Interviewer: The target is a glutaredoxin domain-containing protein from an Acidobacteriota bacterium.

Target sequence: MVKLIFYTRQNCHLCAVAKAVVRELQQYHDFQVEIRNVDDHPDWIRAYGDEVPVGIIGDRKVFKYRVKEDQLRLAILAS

Starting minibinder: SELERELEKLDDSQIVFFRRVAAKIVNKNPGDESIEESYYYIAETIDEVLEKRGYSSPGEVEVKPEDPRKYVKLAEKLFKIAERELSN

Computed backbone of the complex, before any changes:
Amino acid sequence: MVKLIFYTRQNCHLCAVAKAVVRELQQYHDFQVEIRNVDDHPDWIRAYGDEVPVGIIGDRKVFKYRVKEDQLRLAILAS
Amino acid sequence: SELERELEKLDDSQIVFFRRVAAKIVNKNPGDESIEESYYYIAETIDEVLEKRGYSSPGEVEVKPEDPRKYVKLAEKLFKIAERELSN
Repeated sequence: MVKLIFYTRQNCHLCAVAKAVVRELQQYHDFQVEIRNVDDHPDWIRAYGDEVPVGIIGDRKVFKYRVKEDQLRLAILAS
Repeated sequence: SELERELEKLDDSQIVFFRRVAAKIVNKNPGDESIEESYYYIAETIDEVLEKRGYSSPGEVEVKPEDPRKYVKLAEKLFKIAERELSN
């Protein structure tokens, strides 16, 4: 099953917007979402803190800053 | 683009720091679609500039502490440029 790792942080409006798109797509496509707050780990802050919201499938960054439904659907289906 | 030319004036630390300033502006104006769209354009343009400078991500840049108030006028300018360019 495809797993999306979703990096976010507190007080991030665009992260909330992206999360809503991800949750909407889950209603129509079978994939898991693991939510990670970058502020929980220094390594995540360094790697993704300046790019949140960030979505990762396997080793690929499939979106950053914004997620559009079509963009994410294609990434899920290609995996 | 005029946005890219303005952003290219910033060094690596300044451009990543500036994006953090821009992100705070978005977070203080939730639901403002013009500000959100301008931010996306600014952030993607910054990524393009950093890629040309040899970076794979902004996380590779060592960001020096700065006073965000120094960037308020630049942020106003660049959001206005971004909004104008997106309108065409």

Designer: All structures and binding effects here come from computation rather than measurement.

Interviewer: What happens when the binder takes P30A, Y39K and S57N together?

Designer: That variant is a far poorer predicted binder, with no reliable placement on the target. In the baseline, our best design so far, loop residue P30 rests against target H13, Y39 in helix 3 against target L14, and loop residue S57 only grazes target E51. Putting a charged lysine beside a leucine may be costly, but the three effects can't be separated.

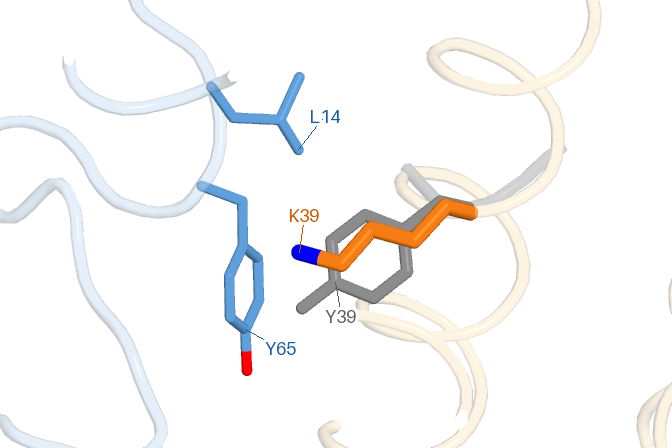
Y39K overlaid on the baseline pose near target L14 and Y65, with the old side chain gray, the new one orange and target residues blue. Dashes in these pictures mark polar contacts in a single prediction; a bond that most other predictions lack is treated as absent in the text.

Interviewer: What about D47Q, in helix 3?

Designer: The modelled interaction gets weaker. D47 forms a salt bridge with target K64 and both hydrogen-bonds and packs with Y65, though it sits near the like-charged E51. Glutamine still touches and hydrogen-bonds to K64, but gives up the charge pairing and the Y65 contacts. Those seem to outweigh any relief from repulsion.

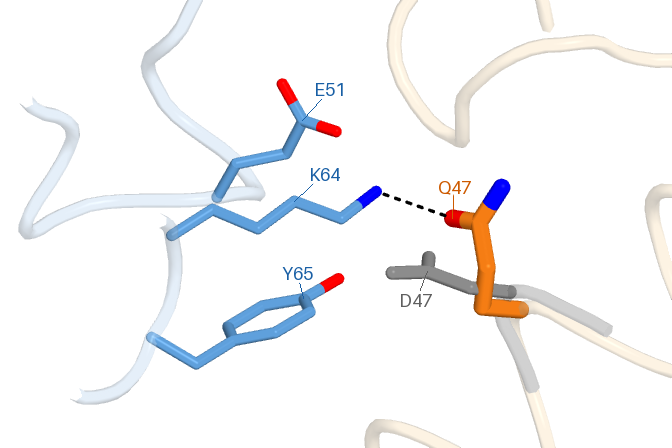
D47Q with target E51, K64 and Y65.

Interviewer: And V16L, P30L and E36D in combination?

Designer: They are predicted to be neutral overall. L30 still lies against target H13, and D36, in helix 3, keeps the hydrogen bond to H13 and the contact with L14. In helix 2, V16 only brushed target D50, and leucine finds no lasting partner. Binder R20 gains packing with D50 and E44 with target Y65, while P58 leaves D50 and the hydrogen bonds from N27 to target N11 and from G31 to H13 disappear. Gains and losses may cancel, and the baseline stays.

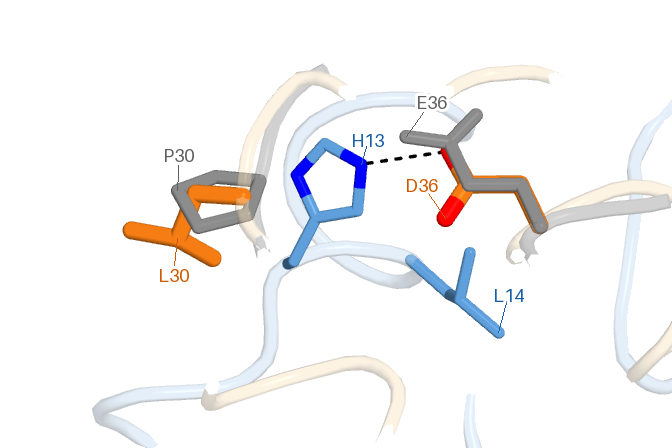
E36D and P30L with target H13 and L14.

Interviewer: How does N27F, in helix 2, fare?

Designer: It is predicted to be highly deleterious, leaving no dependable pose. N27 hydrogen-bonds to the target backbone at N11 and H13. A phenyl ring can't make those bonds and needs more room, so this spot probably calls for a small polar group.

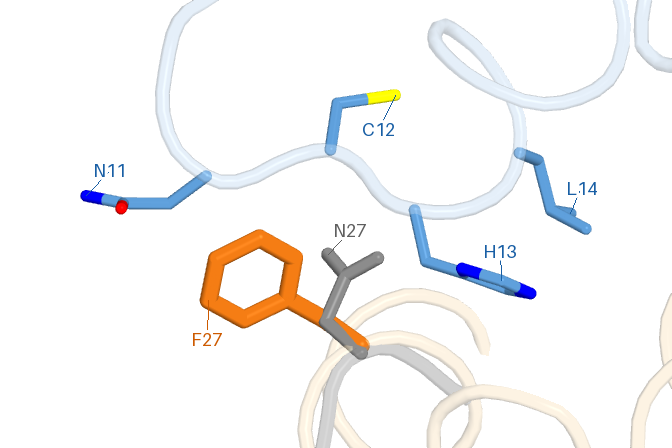
N27F overlaid on the baseline pose, with target N11, C12, H13 and L14.

Interviewer: What does P30W do?

Designer: It gives a poorer predicted binder. Tryptophan reaches beyond target H13 to L14 and V17, but binder G31 loses its backbone hydrogen bond to H13, and E36 loses both H13 and L14. The large ring appears to make its contacts at its neighbors' expense.

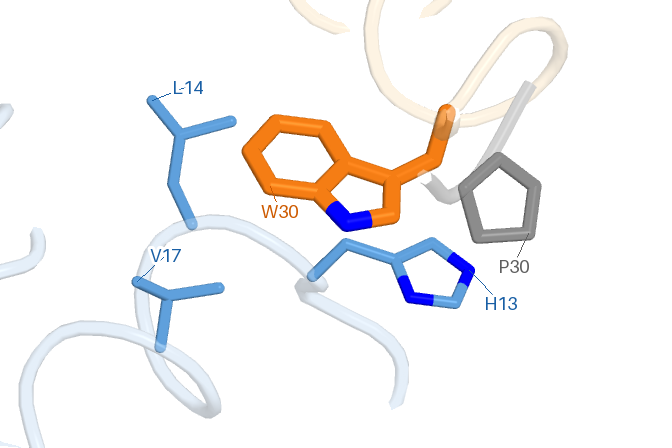
P30W with target H13, L14 and V17.

Interviewer: How about R20N, P30N and E36I?

Designer: Together they are predicted to be very harmful, and no trustworthy complex emerges. R20, in helix 2, had a salt bridge to target D50, while P30 and E36 both met H13. Asparagine lacks arginine's charge and reach, and isoleucine can't replace glutamate's hydrogen bond, but no one mutation can be blamed.

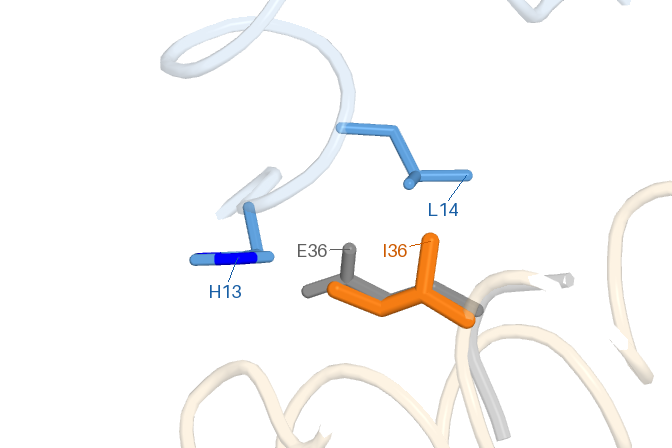
E36I with target H13 and L14.

Interviewer: Back at position 47, what comes of D47K?

Designer: The modelled interaction gets much weaker, with no convincing pose. Lysine might seem a match for target E51, but it also places a positive charge where aspartate paired with K64. That pairing likely matters more.

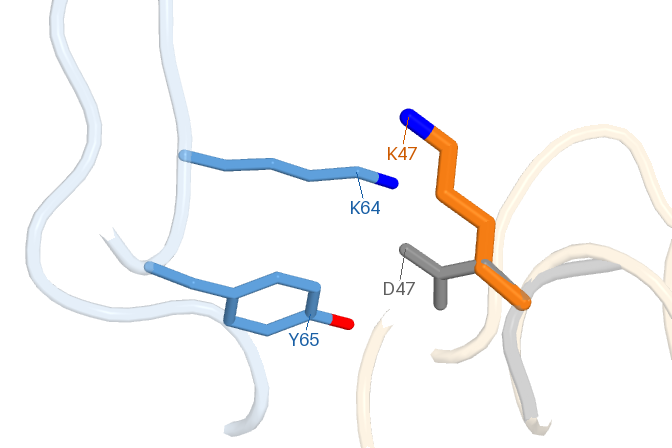
D47K overlaid on the baseline pose, with target K64 and Y65.

Interviewer: And D47N?

Designer: This is also a far poorer predicted binder that can't be placed reliably. Asparagine has nearly aspartate's shape without its charge, so all three replacements point to the carboxylate's value beside target K64 and Y65. The contacts don't show why glutamine suffers less.

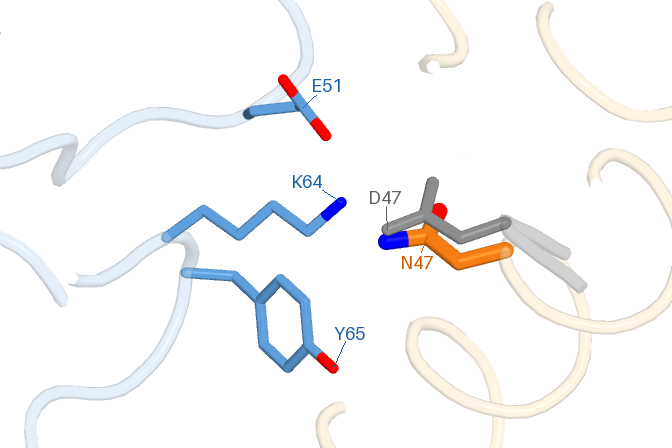
D47N with target E51, K64 and Y65.

Interviewer: What is the result of Y39F, Y40R and S57T?

Designer: The set is predicted to be strongly deleterious, and the pose becomes uncertain. Y40, in helix 3, lay across target L14, Y65 and R66, so arginine removes a broad aromatic surface and brings a positive charge near R66. That is a plausible cause, though the milder changes beside target L14 and E51 may contribute.

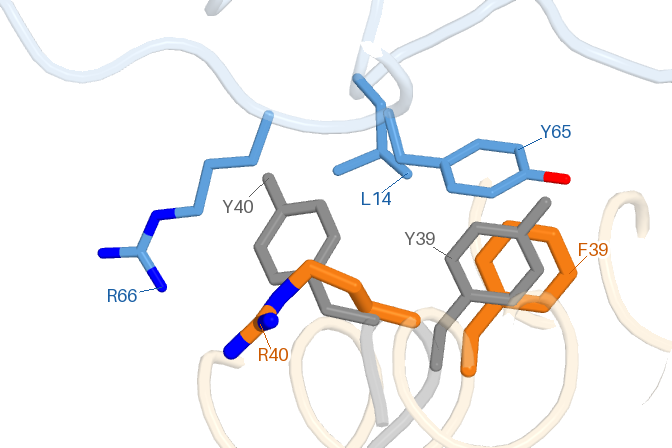
Y40R and Y39F with target L14, Y65 and R66.

Interviewer: What about R19Y, in helix 2?

Designer: The modelled interaction weakens greatly. Like arginine, tyrosine hydrogen-bonds to the backbone of target D50 and packs against D50 and Y65. Only the hydrogen bond to Y65 goes, so the contacts hardly explain so large a drop. The rigid ring may fit awkwardly.

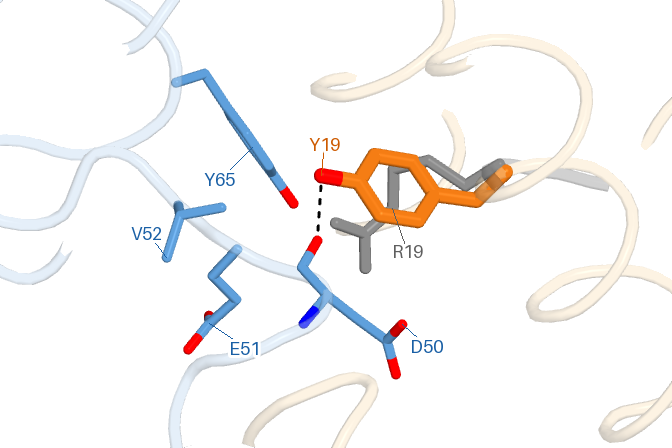
R19Y with target D50, E51, V52 and Y65.

Interviewer: What does E36D do by itself?

Designer: It is predicted to be beneficial and becomes the baseline. Aspartate keeps the hydrogen bond to target H13 and the packing with L14, although binder G31 loses its backbone bond to H13. No new contact explains the gain, but a shorter acid may have less flexibility to give up on binding. Its companions in the earlier neutral variant apparently masked the benefit.

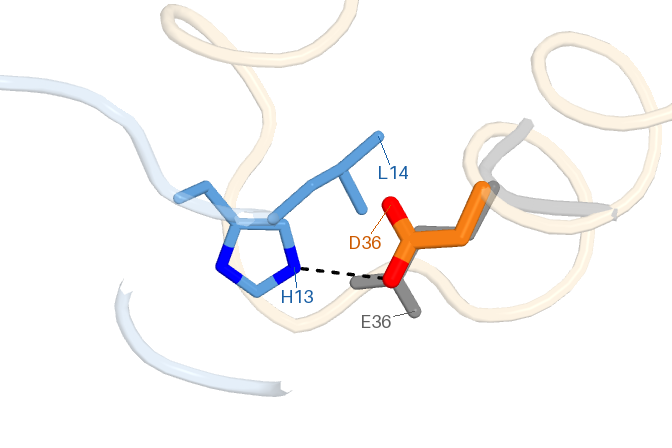
E36D with target H13 and L14.

Interviewer: And R19I on that baseline?

Designer: That makes a better predicted binder, so it carries forward with D36. Arginine's hydrogen bonds to target D50 and Y65 go, as does its packing with Y65, and isoleucine simply rests against D50. Binder V16 and R20 now pack there too, while P58 loses that contact. A compact aliphatic group may let helix 2 settle closer than arginine or tyrosine allows. It also suggests that the missing Y65 bond wasn't tyrosine's main problem.

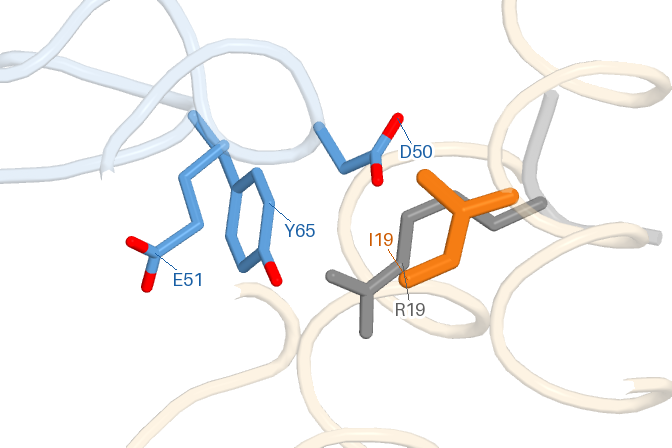
R19I with target D50, E51 and Y65.

Interviewer: How does G31R, in the loop after helix 2, turn out?

Designer: It is predicted to be harmless but no help, so glycine stays. G31 now only skims target H13, and arginine makes no persistent contact. Binder P30 picks up a backbone hydrogen bond to H13, without a net benefit.

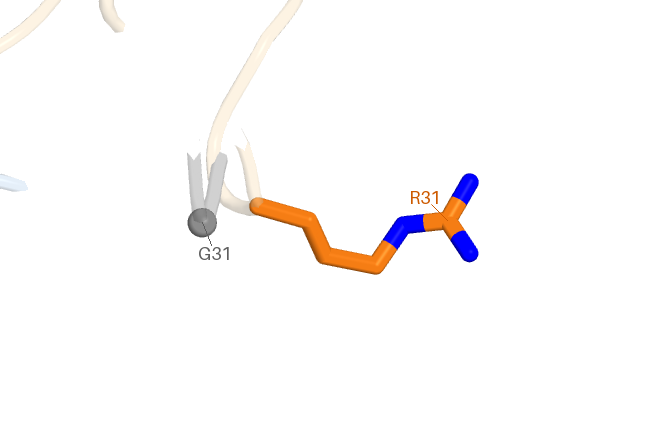
G31R, with no target residue near enough to be drawn.

Interviewer: What follows from N27D, D36Y and G59S?

Designer: The modelled interaction gets weaker. D27 touches target H13 but loses both backbone hydrogen bonds, perhaps because aspartate lacks asparagine's donor group. Y36 keeps L14 but drops the bond to H13. In a loop, G59 just brushed target R46 and A47, and serine packs against A47. Binder V16 and I19 also leave D50. The lost hydrogen bonds are likely culprits, though none is tested alone here.

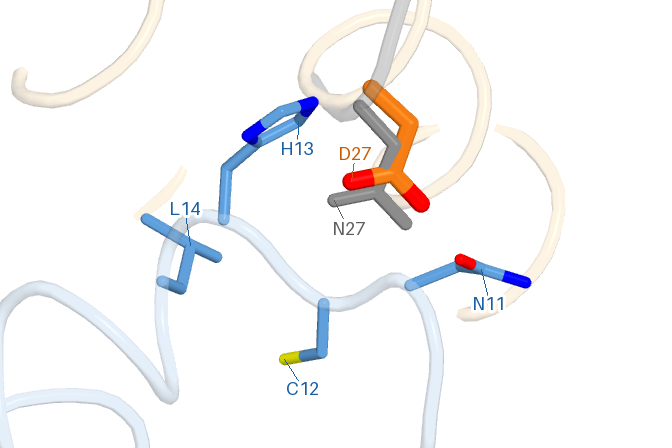
N27D with target N11, C12, H13 and L14.

Interviewer: What about the loop mutation P58H?

Designer: It is predicted to be very harmful. Proline just packed against target E51, whereas H58 packs with D50 and E51 and hydrogen-bonds to both and to Y65. Binder D47 is no longer close to E51's charge, but V16 and I19 lose D50. Histidine may displace helix 2, or the loop may need proline's rigidity. Extra hydrogen bonds don't guarantee a better prediction.

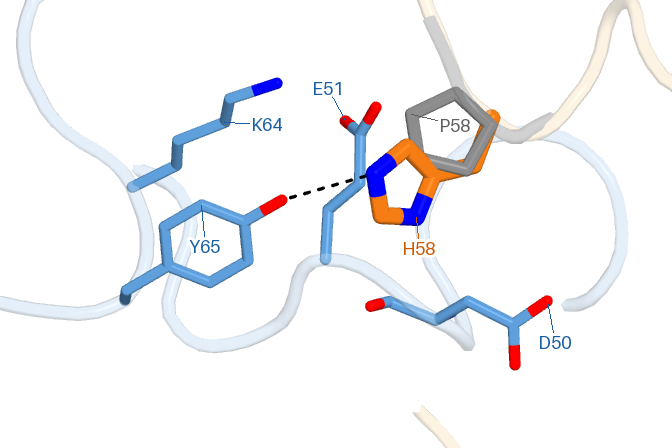
P58H with target D50, E51, K64 and Y65.

Interviewer: And D11S, D12A and I19L together?

Designer: They are predicted to be helpful, and all three enter the baseline. Leucine packs against target D50 as isoleucine did. Position 11, in a loop, and position 12, in helix 2, have no stable target contact before or after, so the contacts leave the gain unexplained. Alanine and leucine favor helices, and shedding two acids might ease distant repulsion from target D50 and E51, but the credit belongs to the set.

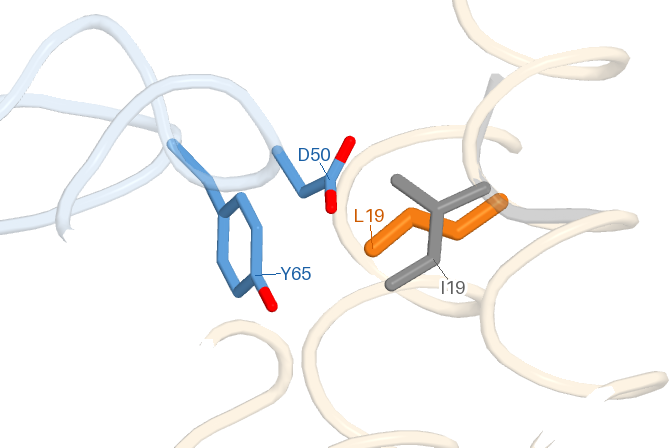
I19L with target D50 and Y65.

Interviewer: What does R20Q do?

Designer: It is predicted to be neutral, and arginine stays. Glutamine keeps the packing against target D50 and swaps the salt bridge for a hydrogen bond. A long polar side chain seems sufficient here, even without a charge.

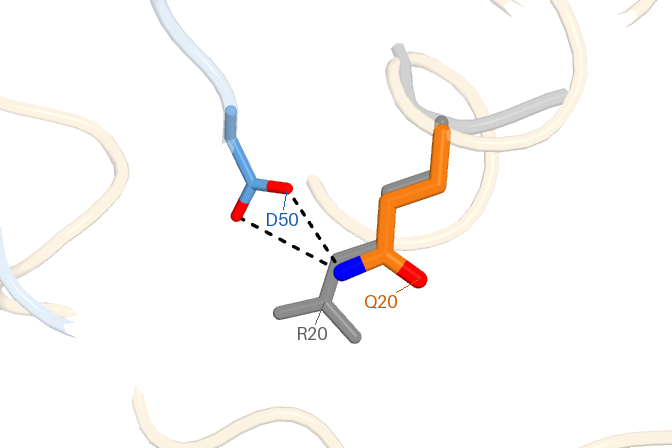
R20Q with target D50.

Interviewer: Which design comes out best overall?

Designer: The one carrying D11S, D12A, R19L and E36D relative to the start. It is a far better predicted binder, with a confidently modelled interface.

Final sequence: SELERELEKLSASQIVFFLRVAAKIVNKNPGDESIDESYYYIAETIDEVLEKRGYSSPGEVEVKPEDPRKYVKLAEKLFKIAERELSN

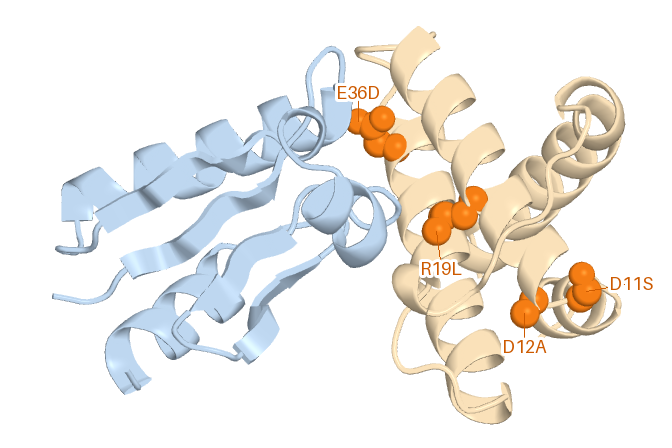
The whole final complex, with the target pale blue, the binder pale orange and side chains that differ from the start as orange spheres.

Interviewer: So what does this target want from a binder?

Designer: Around target N11, H13 and L14, the predictions favor asparagine at binder position 27 to bond with the backbone, a short acid at 36 for H13, and a modest side chain such as proline at 30. Binder V26, Y39 and Y40 cover L14, with Y40 extending to Y65 and R66, while A43 meets Y65 and E37 pairs with R66. None of those five is tested singly, so their individual importance is less certain.

At target K64 and Y65, the predictions strongly favor aspartate at 47, despite nearby E51. Against D50 they prefer leucine or isoleucine at 19 and accept arginine or glutamine at 20, with proline at 58 beside E51. They disfavor neutralizing or reversing the charge at 47, and putting aromatic rings at 19, 27, 30 or 58, even where a ring adds contacts.